# A nanobody against a DUF2158 domain-containing protein

A lone tryptophan, set in a β-strand among small and acidic residues, marks this site on the DUF2158 domain-containing protein from Burkholderiales. The starting nanobody met it with CDR2 and CDR3. All structures and changes in binding described here were computed, and none was measured.

Target sequence: MSKNAYIHSKVVYREGDGPNIIIPKGPCEIEETAQDVTISWADGDTHGATAIPISDFKRYVASKAIEILEPKPA

Starting nanobody: QVQLVESGGGSVQAGGSLRLSCAASGTLSGIQVMGWFRQAPGKEREGVAALRTRGTMTYYADSVKGRFTVSLDNAKNTVYLQMNSLKPEDTALYYCAAGRIRRGYRNPFDFPDYWGQGTQVTVSA

Co-folded model of the target and the binder:
Amino acid sequence: MSKNAYIHSKVVYREGDGPNIIIPKGPCEIEETAQDVTISWADGDTHGATAIPISDFKRYVASKAIEILEPKPA
Amino acid sequence: QVQLVESGGGSVQAGGSLRLSCAASGTLSGIQVMGWFRQAPGKEREGVAALRTRGTMTYYADSVKGRFTVSLDNAKNTVYLQMNSLKPEDTALYYCAAGRIRRGYRNPFDFPDYWGQGTQVTVSA
Repeated sequence: MSKNAYIHSKVVYREGDGPNIIIPKGPCEIEETAQDVTISWADGDTHGATAIPISDFKRYVASKAIEILEPKPA
Repeated sequence: QVQLVESGGGSVQAGGSLRLSCAASGTLSGIQVMGWFRQAPGKEREGVAALRTRGTMTYYADSVKGRFTVSLDNAKNTVYLQMNSLKPEDTALYYCAAGRIRRGYRNPFDFPDYWGQGTQVTVSA
């Protein structure tokens, strides 16, 4: 299920020895899958989407780099 | 396992509009992104517009922003591309694509696992 989130400080993810994937500060949408959390953003000139392991996502939430936003009541 | 069938292509004069449709069928549970690519003769295929199937994010190539709109009808599993203010440089074979977001990629157009057969769009001056 998709949820709204906010990136408070730049998130950097690296798969193996590949390049750093940079997730910029700002609003984003997240979707949990069996093994990953996918993160999507469209913010000015920085557009993108990537997947990170659920464990990495949990660390970013615990460190408050990523904030999961609750829907507002109607 | 996923079939994509495009329709809605055709010929139109510059400034006109067309709406492309792509009906998806098969095993759709792993599909996270759907969208449109195009390929003009002698050019590489390029991403045009894409959307997250379980969210609100949409992505557009700079060349089509403000003119094209991608949308999804979840009930019909059909993605649309509304193309307005068409220009001759929009002439291309347009392909529907579907897929998933992977680790180690950041480009919103790096998703395709499945492709349609394509539908021709021709814009005359």

Numbering runs sequentially along each chain, without an antibody scheme. Each trial was compared with the parent, the best design up to that point. Edited residues belong to the binder, and the partners they touch belong to the target.

## CDR2 and the Ser40–Trp41 strand

Trial 1 combined M57L and Y105I. Met57 in CDR2 lay against the target's Cys28, Glu29, Ser40 and Trp41, while Tyr105 in CDR3 made a backbone hydrogen bond to Thr50. The predicted effect was positive, and both edits were carried forward. Leu57 gave up only Cys28, Ile105 kept the backbone bond, and binder Arg103 gained a salt bridge to Glu15. Compact leucine may suit this patch, but neither edit was tested alone.

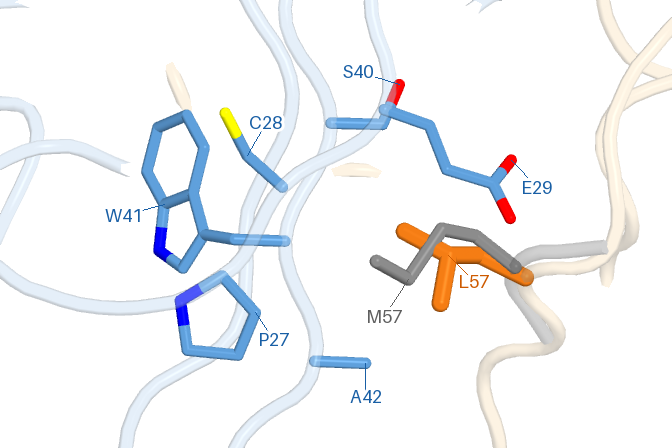
M57L beside target Cys28, Glu29, Ser40 and Trp41, with the old side chain gray, the new one orange and the target blue. In every panel, a dashed line is a polar contact in that particular model; a bond that most other predictions lack is treated as absent in the text.

Trial 2 made R52L in CDR2, replacing an arginine that formed a salt bridge with Glu31 and hydrogen bonds to Thr38 and Ser40. The calculation favored it, and it became the parent. Leu52 rested against Glu29 and Ser40, and binder Gln32 picked up a hydrogen bond to Thr38. With binder Arg54 already pairing with Glu31, nonpolar bulk was probably more useful here than another positive charge.

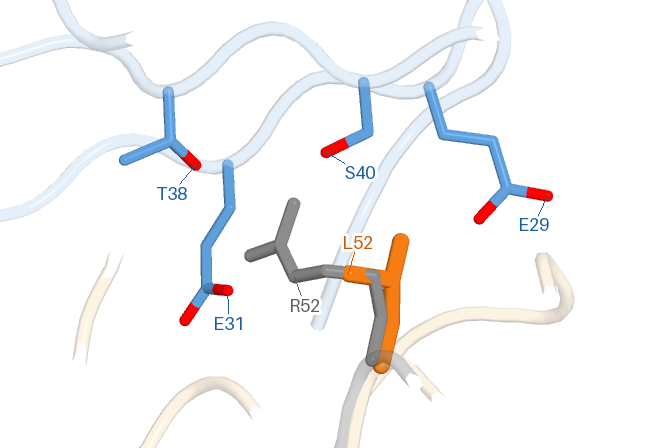
R52L with target Glu29, Glu31, Thr38 and Ser40.

## Both loops along the His47–Pro53 strand

Trial 3 paired Y59L with R103V. Tyr59 in CDR2 hydrogen-bonded to the backbone of Trp41 and Gly48 and touched His47. Arg103 in CDR3 lay along Ala51 and Pro53 and formed salt bridges with Glu15 and Asp36. The variant was a far poorer predicted binder and could not be placed reliably on the target. Neither aliphatic replacement can supply those polar interactions, so either may have been responsible.

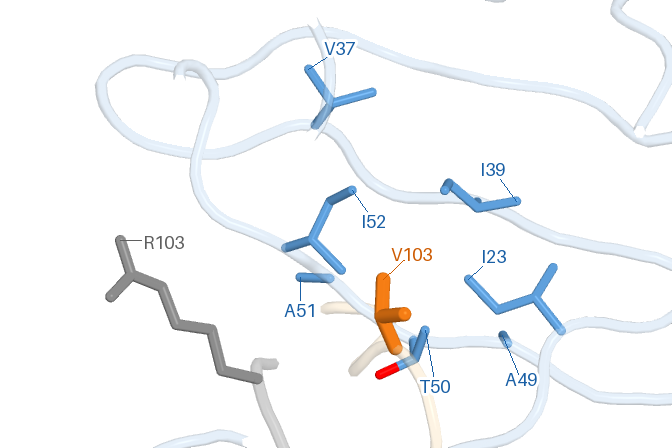
R103V overlaid on the parent's pose, near target Ala49, Thr50, Ala51 and Ile52.

Trial 4 brought together L57F, Y59F, R102P and R106K. Leu57 and Tyr59 flanked Trp41, and Arg102 made a backbone-to-backbone bond with Ala51. Arg106 touched Ile21 and Trp41, hydrogen-bonded to the Ile22 backbone and paired its own backbone with Ala49. The set was strongly disfavored by the calculation. Phe57 reached further, to Ala42 and His47, and Pro102 kept its bond. However, Phe59 lost the tyrosine's hydrogen bonds and Lys106 merely grazed Ile21, losses that plausibly outweighed the added packing.

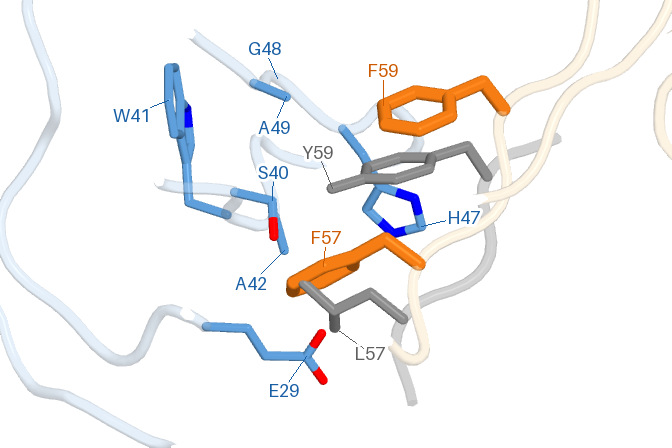
L57F and Y59F with target Ser40, Trp41, Ala42, His47 and Gly48.

Trial 5 tested G104D, at a CDR3 glycine in light contact with Ile21, Thr50 and Ala51. It was predicted to destabilize the complex severely, and no dependable pose emerged. The loop may lack room for a side chain here or need a backbone shape that glycine adopts easily. A negative charge near the target's Glu15 could also hurt.

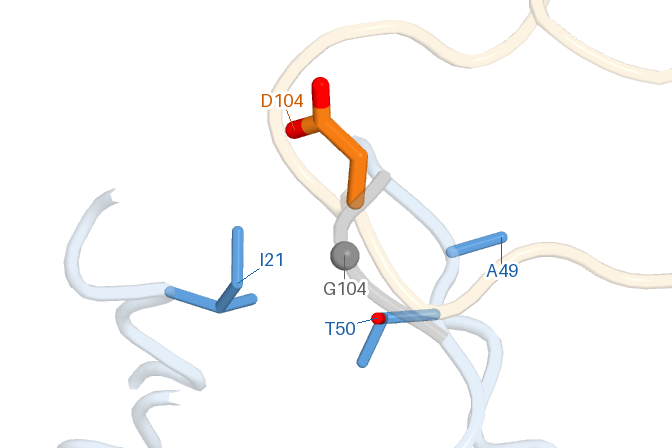
G104D overlaid on the parent's pose, with target Ile21, Ala49 and Thr50.

Trial 6 introduced T56N, T58R, Y59T and R106M. In CDR2, Thr56 hydrogen-bonded to Glu29, Thr58 brushed Ala42, and Tyr59 bridged the Trp41 and Gly48 backbones. Arg106 bonded to Ile22 and Ala49. The predicted effect was strongly negative. Asn56 preserved the bonds to Glu29 and Arg58 skimmed His47, but Thr59 made no lasting contact. Met106 still touched Ile21 and Trp41 without the hydrogen bonds. As in trial 4, polar contacts at 59 and 106 disappeared together, leaving their separate costs unknown.

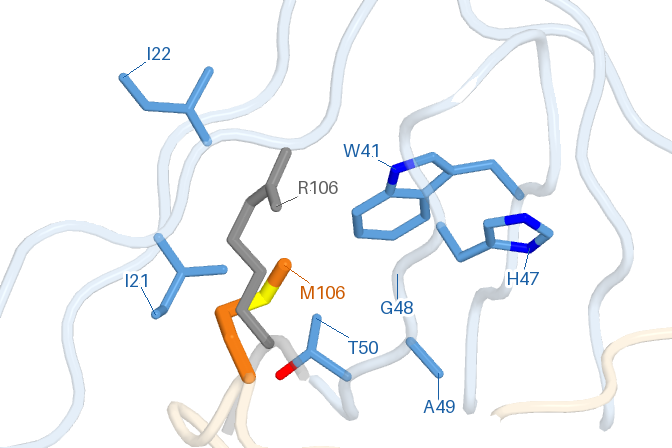
R106M with target Ile21, Ile22, Trp41 and Ala49.

## CDR2 around Glu29

Trial 7 made L52S, shortening the side chain that rested on Glu29 and Ser40. The calculation disfavored it heavily and gave no trustworthy pose. Serine is probably too small to cover this surface. Together with trial 2, this suggested that leucine contributed packing of its own, beyond removing arginine's charge.

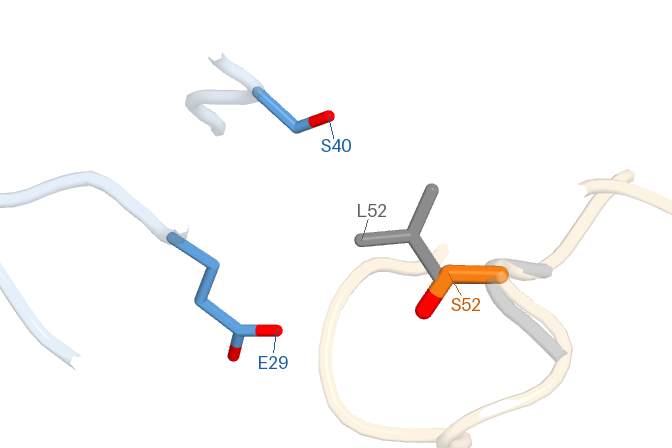
L52S overlaid on the parent's pose, with target Glu29 and Ser40.

Trial 8 joined G55S and T58I. Both old residues were marginal, with Gly55 near Ser2 and Glu29 and Thr58 near Ala42. This was a much poorer predicted binder. Neither new residue held a steady contact, and their binder neighbors suffered: Leu52 left Ser40, Thr56 lost its backbone bond to Glu29, and Tyr59 lost its bond to Trp41. That pattern suggested a displaced CDR2, perhaps because its turn relies on glycine.

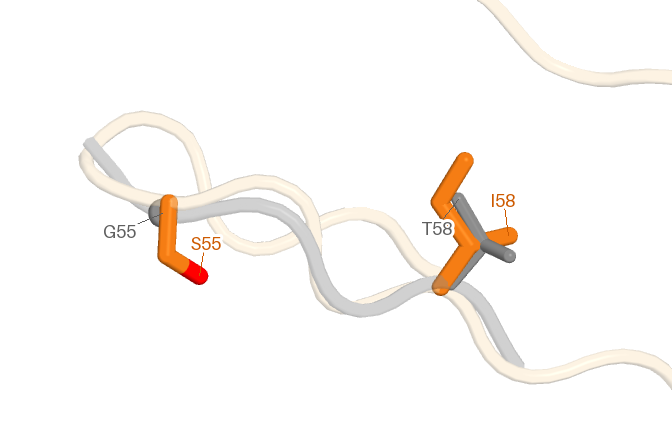
G55S and T58I, with the parent overlaid on the variant's pose and no target residue near enough to draw.

Trial 9 combined R54G, G55V, Y59G and I105V. Arg54 touched Met1, formed a salt bridge with Glu31 and used its backbone to bond to Ser2. Gly55 lay beside Glu29, Tyr59 bonded to Trp41 and Gly48, and the Ile105 backbone bonded to Thr50. The predicted effect was sharply negative, with the binder's placement unresolved. Stripping two large interface side chains probably contributed, although valine at 55 could also have strained the loop.

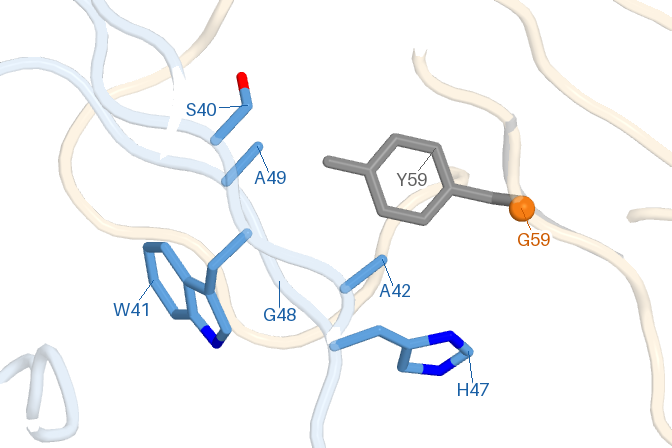
Y59G overlaid on the parent's pose, with target Trp41, Ala42, His47 and Gly48.

## CDR3 around Gly48 and Ala49

Trial 10 made L57M, I105F, R106Y and P108F. Leu57 lay against Glu29, Ser40 and Trp41, Ile105 bonded to Thr50, Arg106 linked Ile22, Trp41 and Ala49, and Pro108 sat against His47 and Gly48. These edits were predicted to destabilize the complex greatly. Met57 regained Cys28 and both phenylalanines reached Ala49, but Phe108 left His47 and Gly48, and Tyr106 retained only Ile21. The new aromatic rings may have been too bulky to let CDR3 lie close along the strand.

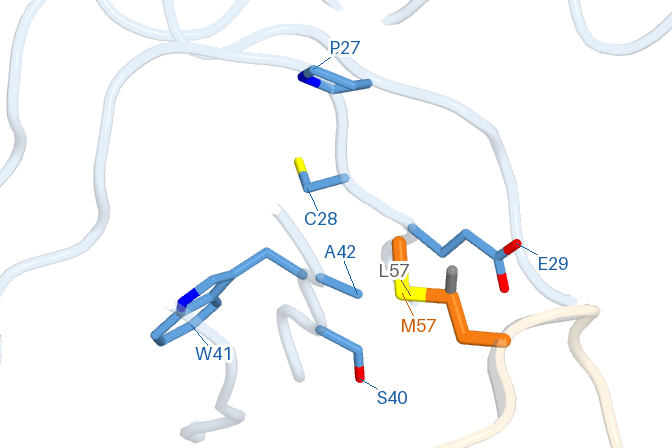
L57M with target Cys28, Glu29, Ser40 and Trp41.

## The N-terminus, Glu31 and Thr38

Trial 11 isolated R54A, removing the side chain that touched Met1 and paired with Glu31. The result was a poorer predicted binder, though the drop was milder than in the other setbacks so far. Ala54 kept the backbone bonds to Ser2 but lost Met1 and Glu31, and binder Leu52 slipped off Ser40. The salt bridge and packing apparently helped, while the backbone contacts survived without them.

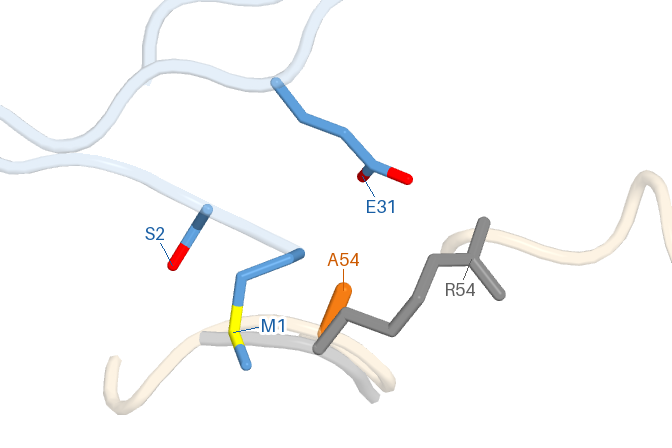
R54A with target Met1, Ser2 and Glu31.

Trial 12 paired Q32T with T58N. Gln32 in CDR1 hydrogen-bonded to Thr38, and Thr58 had only its slight contact with Ala42. The pair was strongly disfavored by the calculation, which found no reliable binding arrangement. Threonine may be too short to reach Thr38, but an effect of Asn58 could not be excluded.

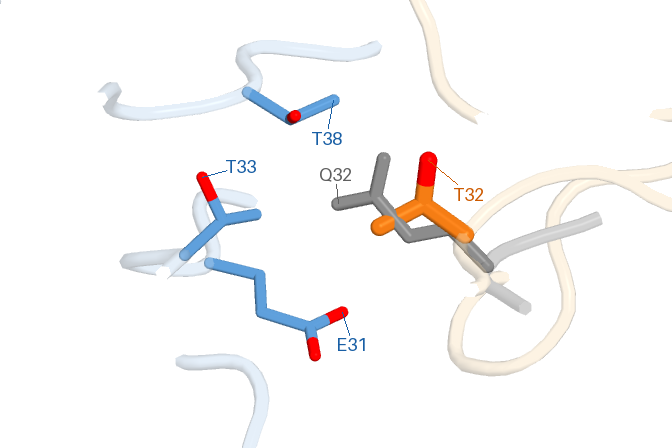
Q32T with target Glu31, Thr33 and Thr38.

## The CDR3 turn near Ile21 and Ala51

Trial 13 made G104E, returning to the glycine beside Ile21, Thr50 and Ala51. Its predicted effect was very negative, and the pose was uncertain. Extra reach did not make an acid acceptable here. Because both replacements tried were acidic, charge repulsion could not be separated from crowding or backbone strain.

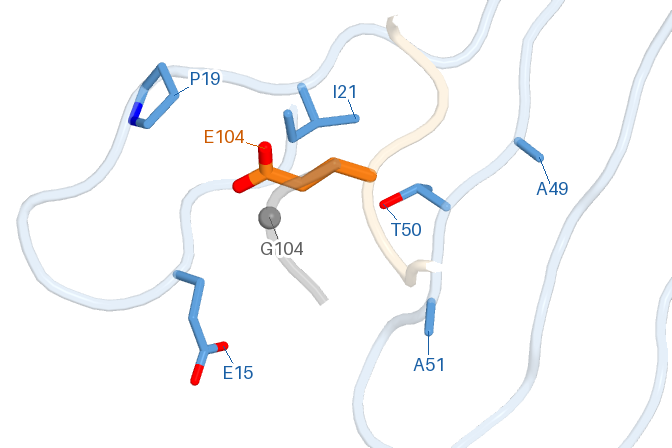
G104E overlaid on the parent's pose, with target Glu15, Pro19, Ile21 and Thr50.

Trial 14 combined T56L, L57F, R103V and G104D. Thr56 bonded to Glu29, Leu57 lay against Ser40 and Trp41, Arg103 paired with Glu15 and Asp36, and Gly104 skirted Thr50. The variant was a far poorer predicted binder with no credible pose. G104D had done as much alone, so the trial revealed little about the other edits.

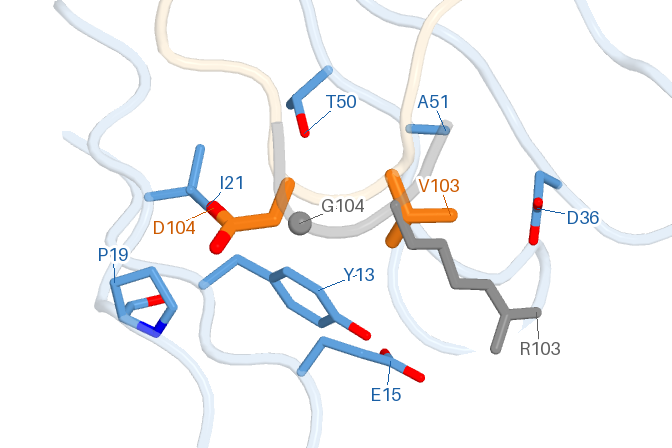
R103V and G104D overlaid on the parent's pose, with target Glu15, Ile21, Asp36 and Ala51.

## The edges at Glu29 and His47

Trial 15 made G55K and P108W. Gly55 lightly touched Ser2 and Glu29, and Pro108 rested against His47 and Gly48. The pair was predicted to destabilize the complex substantially. Lys55 gained a salt bridge to Glu29 and a hydrogen bond to Ser40, but binder Arg54 lost its backbone bonds to Ser2 and Leu52 left Ser40. Trp108 kept only Gly48. The new salt bridge may have come at the cost of CDR2's seating, though the tryptophan could share the blame.

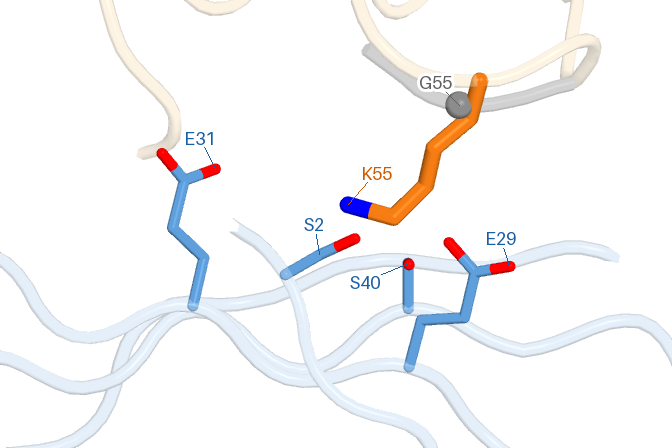
G55K with target Ser2, Glu29, Glu31 and Ser40, the parent overlaid on the variant's pose.

Trial 16 introduced T58M, I105G, R106Q and P108E. Thr58 brushed Ala42, Ile105 bonded to Thr50, Arg106 engaged Ile21, Ile22, Trp41 and Ala49, and Pro108 touched His47 and Gly48. The calculation favored this set, and all four edits were kept. Met58 remained peripheral and Gly105 held the backbone bond. Gln106 gave up Ile21 but, unlike lysine, methionine or tyrosine, preserved the bonds to Ile22 and Ala49. Glu108 retained proline's contacts and added a hydrogen bond to His47, while binder Gln32 gained one to Glu31. Extending the polar network probably helped, though no single edit could be credited.

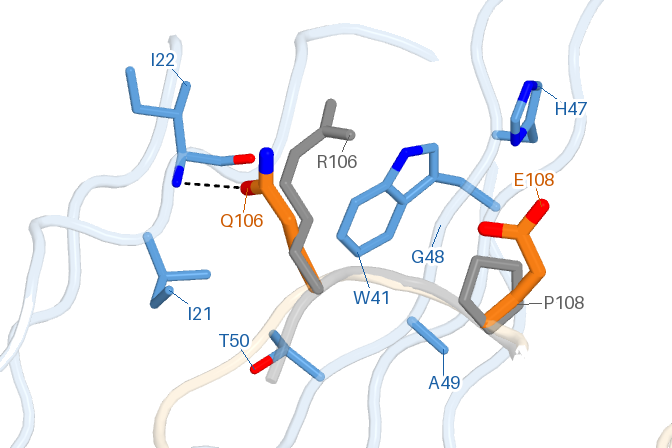
R106Q and P108E with target Ile22, Trp41, His47, Gly48 and Ala49.

## What the target wants from a binder

The trial 16 design was the best overall, a far better predicted binder than the start, with a confidently modelled interface. It differed from the start by R52L, M57L, T58M, Y105G, R106Q and P108E.

Final nanobody: QVQLVESGGGSVQAGGSLRLSCAASGTLSGIQVMGWFRQAPGKEREGVAALLTRGTLMYYADSVKGRFTVSLDNAKNTVYLQMNSLKPEDTALYYCAAGRIRRGGQNEFDFPDYWGQGTQVTVSA

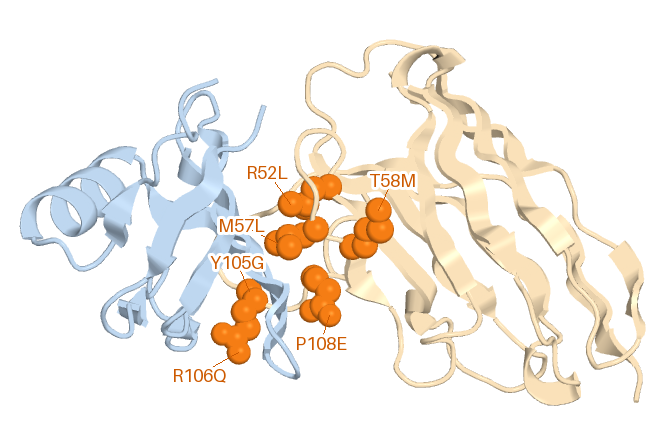
The final complex, with the target pale blue, the binder pale orange and side chains changed from the start as orange spheres.

In CDR2, the predictions favored leucine at 52 over Glu29 and Ser40, and arginine at 54 against Met1 and Glu31, both supported by single edits. Evidence from combined edits pointed to leucine at 57 beside Trp41 and tyrosine at 59, whose hydroxyl reaches the target backbone. Thr56 supplied hydrogen bonds to Glu29, as CDR1's Gln32 did to Glu31 and Thr38.

In CDR3, the favored designs laid their backbone along the target's Ala49, Thr50 and Ala51 through binder positions 106, 105 and 102, with no side chain needed at 105. They kept Ile101 against Thr38, Ala49 and Thr50, and Arg103 by Glu15 and Asp36. Position 106 appeared to need a side chain able to bond to the Ile22 backbone, such as glutamine or arginine. Glutamate at 108 suited His47.

The predictions argued most directly against acids at 104, serine at 52 and alanine at 54. Replacing Gly55 or Tyr59, or putting a large aromatic at 108, also accompanied large predicted losses every time, although always alongside other edits.